# Reading an antibody interface with CsoR

The target is the copper-sensing transcriptional repressor CsoR from Thermotogota.

Target sequence: MQGVDNETRKAVLNRLKRIEGQIRGLQKMVENDRVCGDILTQVSAVNSALSKVSEMIVKGYTRKCVIEASKSGQIEELDTLIENIIKLRGV

Starting antibody Fv, with heavy (HC) and light (LC) chains each numbered sequentially: VH: QVQLVQSGAEVKKPGSSVKVSCKASGGTFEDYVISWVRQAPGQGLEYLGYILPFADAPNYNEKFKGRVTITADKSTSTAYMELSSLRSEDTAVYYCAREDDTESADPGDLDVWGQGTMVTVSS VL: DVVMTQSPLSLPVTLGQPASISCRSSQSLVDGDGDNNLNWFQQRPGQSPRRLIYKASNRDSGVPDRFSGSGSGTDFTLKISRVEAEDVGVYYCMQTRDVDLTFGQGTKLEIK

Every structure and outcome here is a computed prediction, and none has been tested in the laboratory.

## The loops facing target Arg18 and Lys28

HC Val33, in CDR-H1, rests against target Arg18, while LC Thr96, in CDR-L3, makes a backbone hydrogen bond to target Lys28. What happens with HC V33Y + LC T96D?

Result: The candidate underperforms in silico, and the starting design remains the current lead. No reliable binding pose emerges, so contacts cannot explain the loss, and neither mutation can be blamed alone.

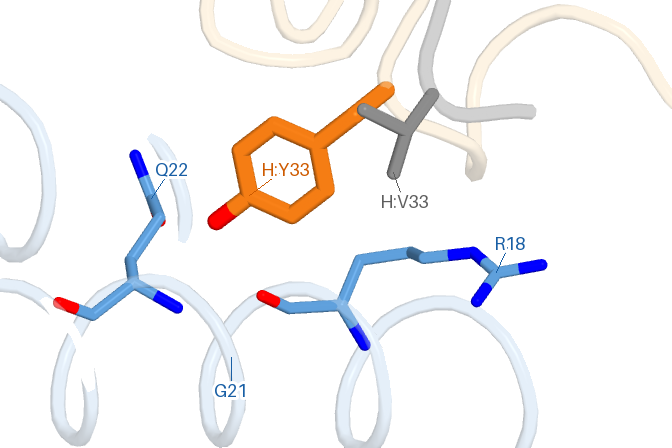
HC V33Y overlaid on the earlier pose, with the old side chain gray, the new one orange, and target Arg18, Gly21 and Gln22 blue. Throughout, dashed lines are the polar contacts of just the one model drawn; only those that persist from model to model count as bonds in the text.

HC Phe54, in CDR-H2, nestles among target Arg15, Arg18, Ile19, Ala49 and Lys52. How does another hydrophobic residue fare here, in HC F54I?

Result: Predicted binding is reduced, and the complex cannot be placed with confidence. A short, branched side chain probably cannot span the surface that the flat ring covers.

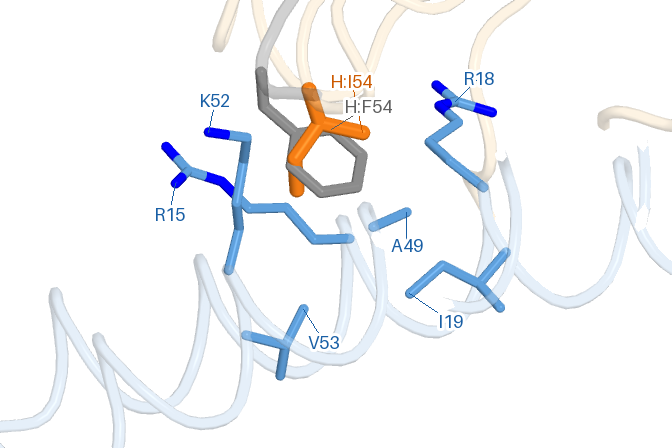
HC F54I overlaid on the earlier pose, among target Arg15, Arg18, Ile19, Ala49, Lys52 and Val53.

HC Asp31, in CDR-H1, touches and hydrogen-bonds to target Asn14, forms a salt bridge with target Arg15, and makes a backbone hydrogen bond to target Arg18. What does HC D31L do?

Result: This is expected to be a weaker binder. Its pose is uncertain, but leucine offers neither a charge nor side-chain hydrogen bonds, which likely suits this polar patch poorly.

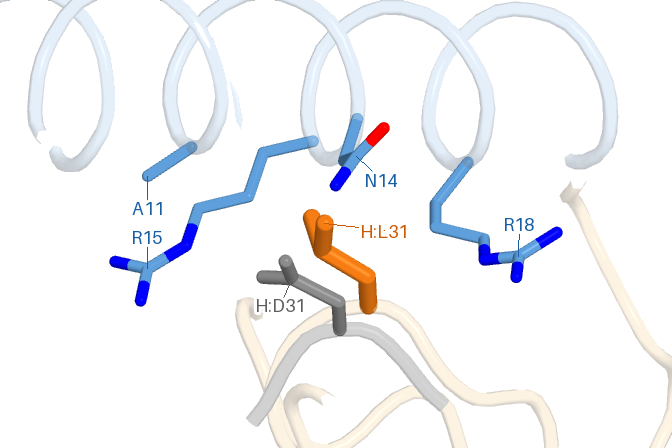
HC D31L overlaid on the earlier pose, beside target Ala11, Asn14, Arg15 and Arg18.

HC Tyr32, in CDR-H1, only grazes target Arg18, as LC Asn37, in CDR-L1, does target Lys28. What follows from HC Y32Q + LC N37D?

Result: Predicted binding is essentially unchanged, and the pair is not kept. LC Asp37 forms a salt bridge with target Lys28 and HC Gln32 stays peripheral, while HC Ala105 loses its packing against target Glu20. These changes may offset one another.

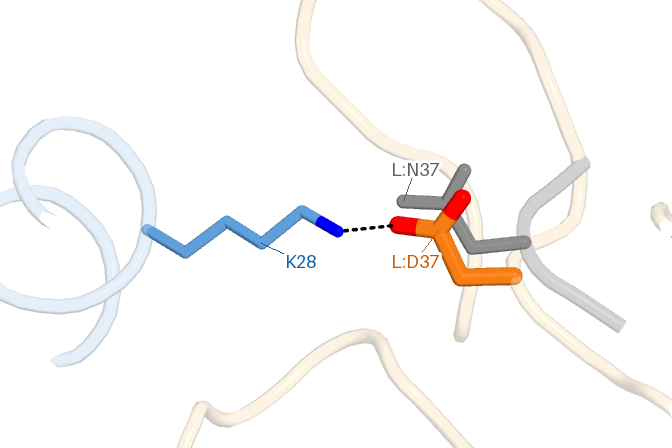
LC N37D beside target Lys28.

HC Ala57, in CDR-H2, lightly brushes target Gln22 and Ala45, near the patch covered by HC Phe54. What should we expect of HC F54I + HC A57S?

Result: The pair is predicted to be strongly deleterious, with no dependable pose. Since HC F54I alone costs less in the same design, the serine appears to add to the damage, at least in this combination.

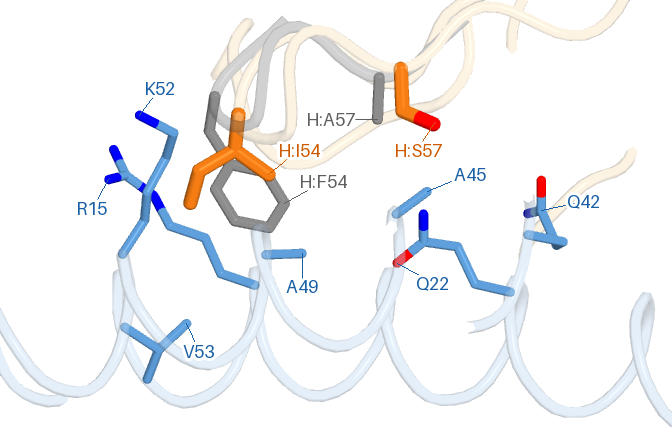
HC F54I + HC A57S overlaid on the earlier pose, with target residues including Arg15, Gln22, Ala45, Ala49 and Lys52.

HC Pro58, in CDR-H2, has no lasting contact with the target, whereas HC Glu99, in CDR-H3, forms a salt bridge with target Arg18. Which way does HC P58T + HC E99T go?

Result: It outperforms the starting design in silico and becomes the current lead. HC Thr99 gives up the salt bridge, but HC Thr58 makes a backbone hydrogen bond to target Gln42. HC Asp31 also gains packing against target Arg15, and HC Phe54 against target Val53. Removing proline may let CDR-H2 settle more closely, though the two mutations' contributions cannot be separated.

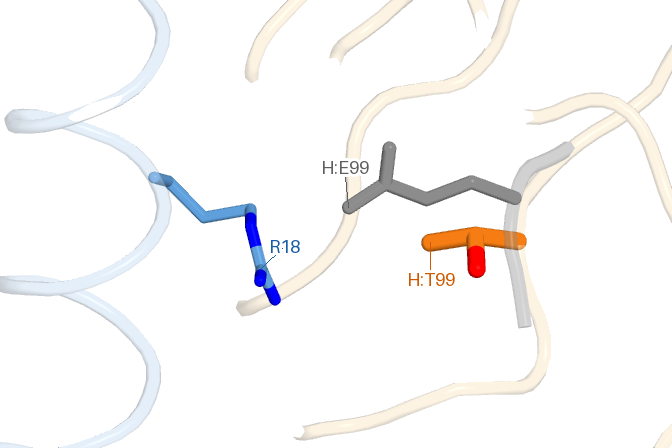
HC E99T beside target Arg18.

## CDR-L1, near target Arg24 and Glu31

LC Asp33 forms a salt bridge with target Arg24. What happens when LC D33G removes the side chain?

Result: The mutation is predicted to be neutral and is not carried forward. The salt bridge disappears, along with a hydrogen bond from HC Asn59 to target Gln42. The ion pair may be worth little because water competes for both charges.

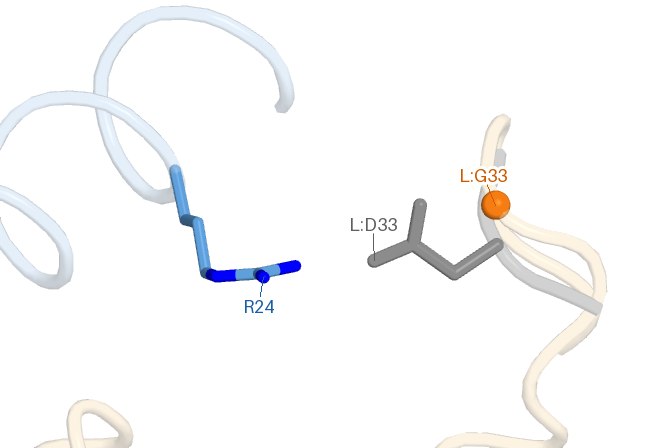
LC D33G beside target Arg24.

Next door, LC Gly32 makes no consistent contact with the target. What does a long, positive side chain do here, in LC G32R?

Result: Predicted binding is improved, and the mutation joins the current lead. LC Arg32 lies against target Glu31, while HC Asp31 loses its packing against target Arg15. Arginine plausibly helps by extending the interface to an oppositely charged residue that glycine cannot reach.

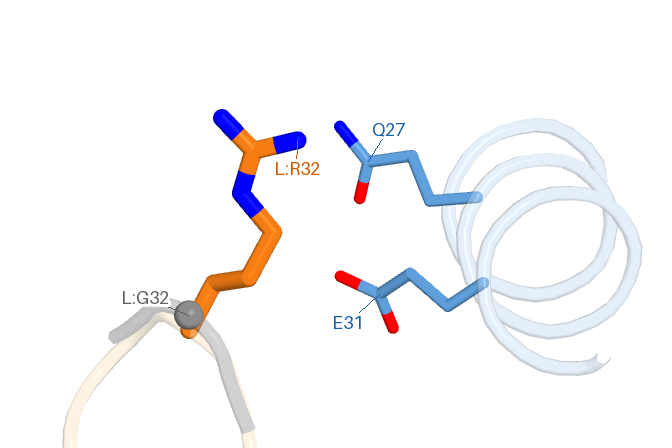
LC G32R with target Gln27 and Glu31.

## CDR-H1 and CDR-H2 against the target helices

HC Tyr32 still makes only glancing contact with target Arg18. How does a negative charge fare, in HC Y32E?

Result: It performs about the same in silico, so the current lead stands. HC Glu32 hardly reaches target Arg18, which may be why the charge brings no gain. That arginine gains packing from HC Val33 but loses a backbone hydrogen bond with HC Ser104.

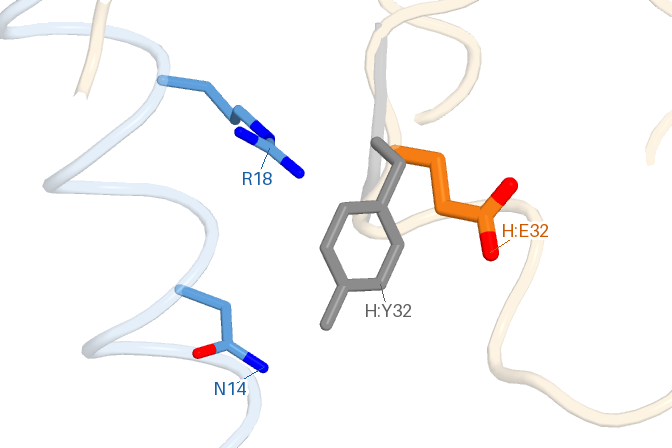
HC Y32E with target Asn14 and Arg18.

HC Ala55, in CDR-H2, sits against target Ala49. What comes of the larger, polar side chain in HC A55N?

Result: Predicted binding is sharply reduced. HC Asn55 hydrogen-bonds to the backbone of target Ala45 and presses against target Ala49 and Lys52, and further contacts appear elsewhere. However, HC Phe54 loses target Ile19, and HC Ser104 loses its backbone hydrogen bond to target Arg18. The added bulk may unseat the neighboring ring, at a cost the new contacts do not repay.

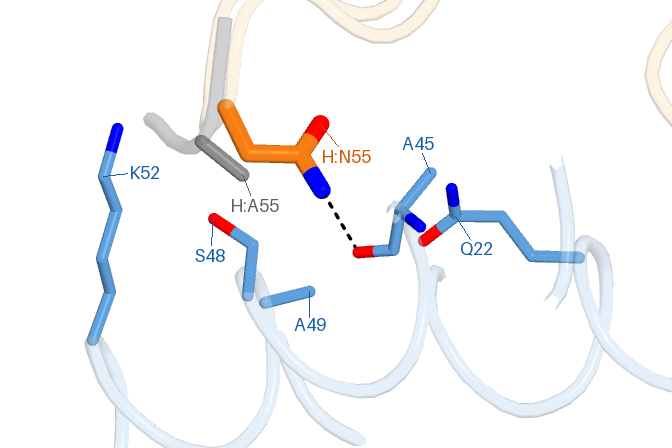
HC A55N with target Gln22, Ala45, Ser48, Ala49 and Lys52.

In the current lead, HC Phe54 touches target Val53 as well as Arg15, Arg18, Ile19, Ala49 and Lys52. How does HC F54I behave in this setting?

Result: It underperforms by a wide margin in silico and again yields no trustworthy pose. The mutations carried so far do not seem to lessen the dependence on phenylalanine.

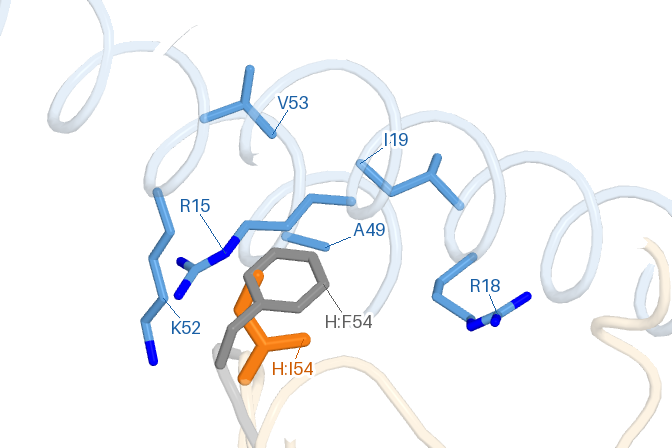
HC F54I among target Arg15, Arg18, Ile19, Ala49, Lys52 and Val53.

HC Val33 now only skims target Arg18. What does HC V33Y do on its own?

Result: The candidate is expected to be a stronger binder and takes over as the current lead. HC Tyr33 lies against target Arg18 and hydrogen-bonds to the target backbone at Arg18 and Gln22. HC Asp31 regains packing against target Arg15, and HC Tyr32 meets target Arg18 as HC Phe54 leaves it. The ring probably fills space that valine leaves open. The earlier loss with HC V33Y + LC T96D could reflect either the partner mutation or the different background.

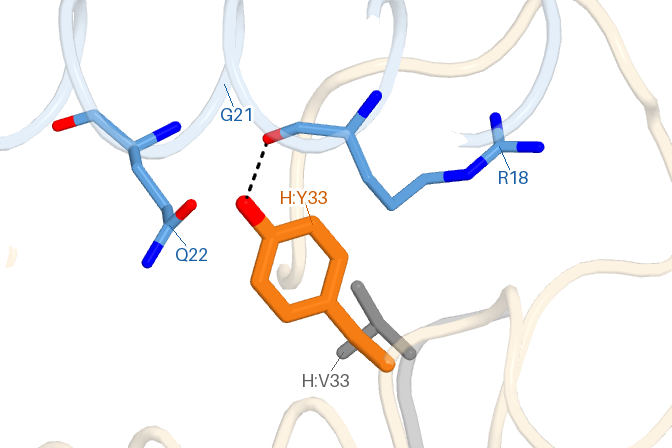
HC V33Y with target Arg18, Gly21 and Gln22.

## CDR-L3, near target Asn32 and Arg34

LC Asp98 hydrogen-bonds to target Asn32 and forms a salt bridge with target Arg34. What is the effect of LC D98P?

Result: The mutation is predicted to be deleterious. LC Pro98 trades both interactions for packing against target Gly21 and Gly25. Other losses include the backbone hydrogen bond from LC Thr96 to target Lys28 and the salt bridge from LC Arg97 to target Glu31, and LC Asp33 approaches the like-charged target Glu20. Proline likely reshapes the loop and shifts how the light chain sits.

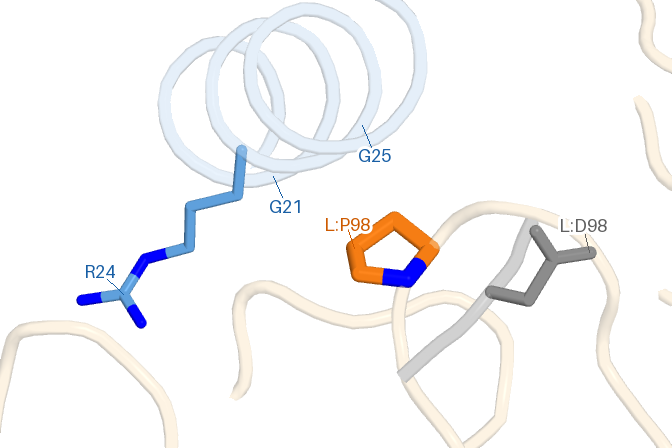
LC D98P with target Gly21, Arg24 and Gly25, the old binder overlaid on the new pose.

## The heavy-chain aromatic residues

HC Tyr33 contacts target Arg18 and bonds to the target backbone, while HC Thr58 makes a backbone hydrogen bond to target Gln42. What happens when HC Y33F + HC T58A removes both hydroxyl groups?

Result: Predicted binding is about the same, and the current lead is retained. HC Phe33 rests against target Arg18 and Gln22, and HC Ala58 keeps the backbone bond. This suggests that the ring matters more than the hydroxyl at HC position 33, and that threonine itself is dispensable at HC position 58.

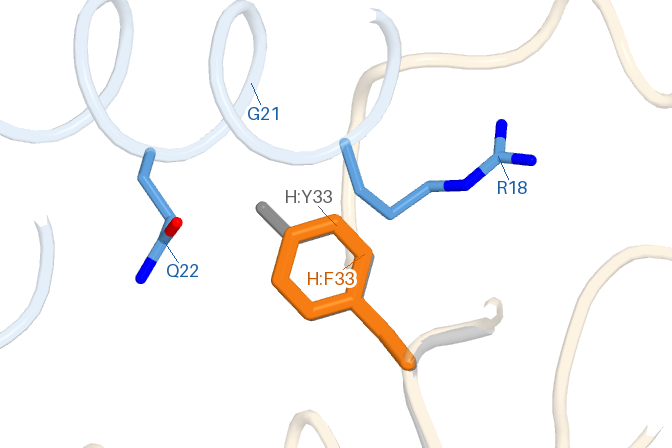
HC Y33F with target Arg18, Gly21 and Gln22.

The ring of HC Tyr33 lies against a positive residue, target Arg18. How does an acid compare, in HC Y33D?

Result: This is expected to be a much weaker binder. HC Asp33 does form a salt bridge with target Arg18, but the tyrosine's contacts vanish, and the arginine also loses packing from HC Tyr32 and a backbone hydrogen bond with HC Thr102. A broad surface appears to serve better here than a matching charge.

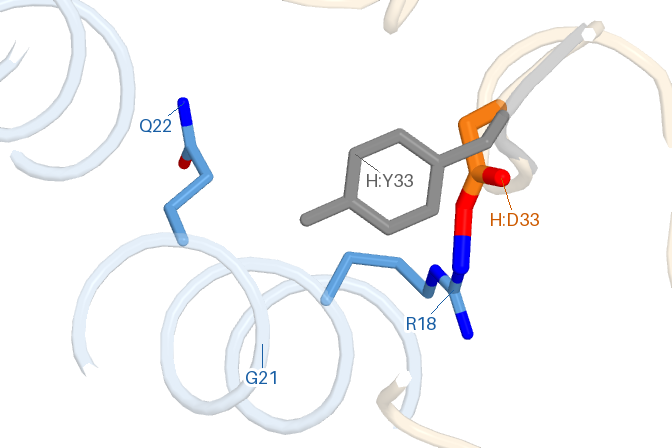
HC Y33D with target Arg18, Gly21 and Gln22.

HC Phe54 now contacts target Arg15, Ile19, Ala49 and Lys52. Leucine branches farther from the backbone than isoleucine, so how does HC F54L fare?

Result: Predicted binding is greatly reduced. HC Leu54 touches target Ser48, Ala49 and Lys52 but misses target Arg15 and Ile19. CDR-H1 contacts also rearrange, with HC Tyr33 losing its hold on target Arg18. Leucine seems unable to bridge the two helical stretches as phenylalanine does.

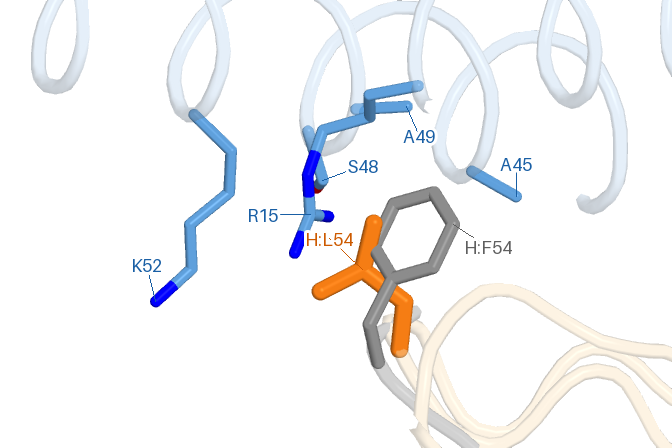
HC F54L with target Arg15, Ala45, Ser48, Ala49 and Lys52, the old binder overlaid on the new pose.

## The whole interface

The best candidate overall carries HC V33Y + HC P58T + HC E99T + LC G32R. It far outperforms the starting design in silico, and its interface is modelled with confidence.

Its sequence: VH: QVQLVQSGAEVKKPGSSVKVSCKASGGTFEDYYISWVRQAPGQGLEYLGYILPFADATNYNEKFKGRVTITADKSTSTAYMELSSLRSEDTAVYYCARTDDTESADPGDLDVWGQGTMVTVSS VL: DVVMTQSPLSLPVTLGQPASISCRSSQSLVDRDGDNNLNWFQQRPGQSPRRLIYKASNRDSGVPDRFSGSGSGTDFTLKISRVEAEDVGVYYCMQTRDVDLTFGQGTKLEIK

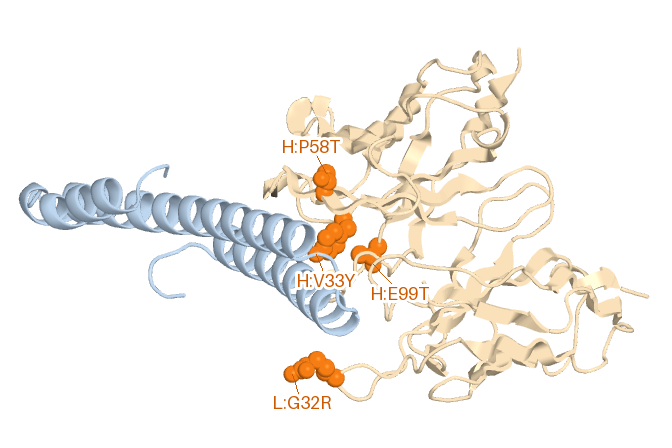
The whole complex, with the target pale blue, the binder pale orange, and side chains that differ from the start as orange spheres.

What does CsoR want from a binder? The predictions favor two aromatic anchors: phenylalanine at HC position 54, reaching from target Arg15 and Ile19 to target Ala49 and Lys52, and tyrosine or phenylalanine at HC position 33, against target Arg18. Around them, they favor HC Asp31 facing target Asn14 and Arg15, and a small alanine at HC position 55 and probably 57. HC Thr58 and HC Thr99 are favored as a pair, though alanine also supports the backbone bond from HC position 58 to target Gln42. On the light chain, they favor LC Arg32, which forms a salt bridge with target Glu31 in the best candidate, and LC Asp98 beside target Asn32 and Arg34.

The predictions argue against isoleucine or leucine at HC position 54, asparagine at HC position 55, leucine at HC position 31, aspartate at HC position 33 and proline at LC position 98. A new salt bridge or hydrogen bond does not by itself improve predicted binding, especially when it comes at the expense of aromatic packing.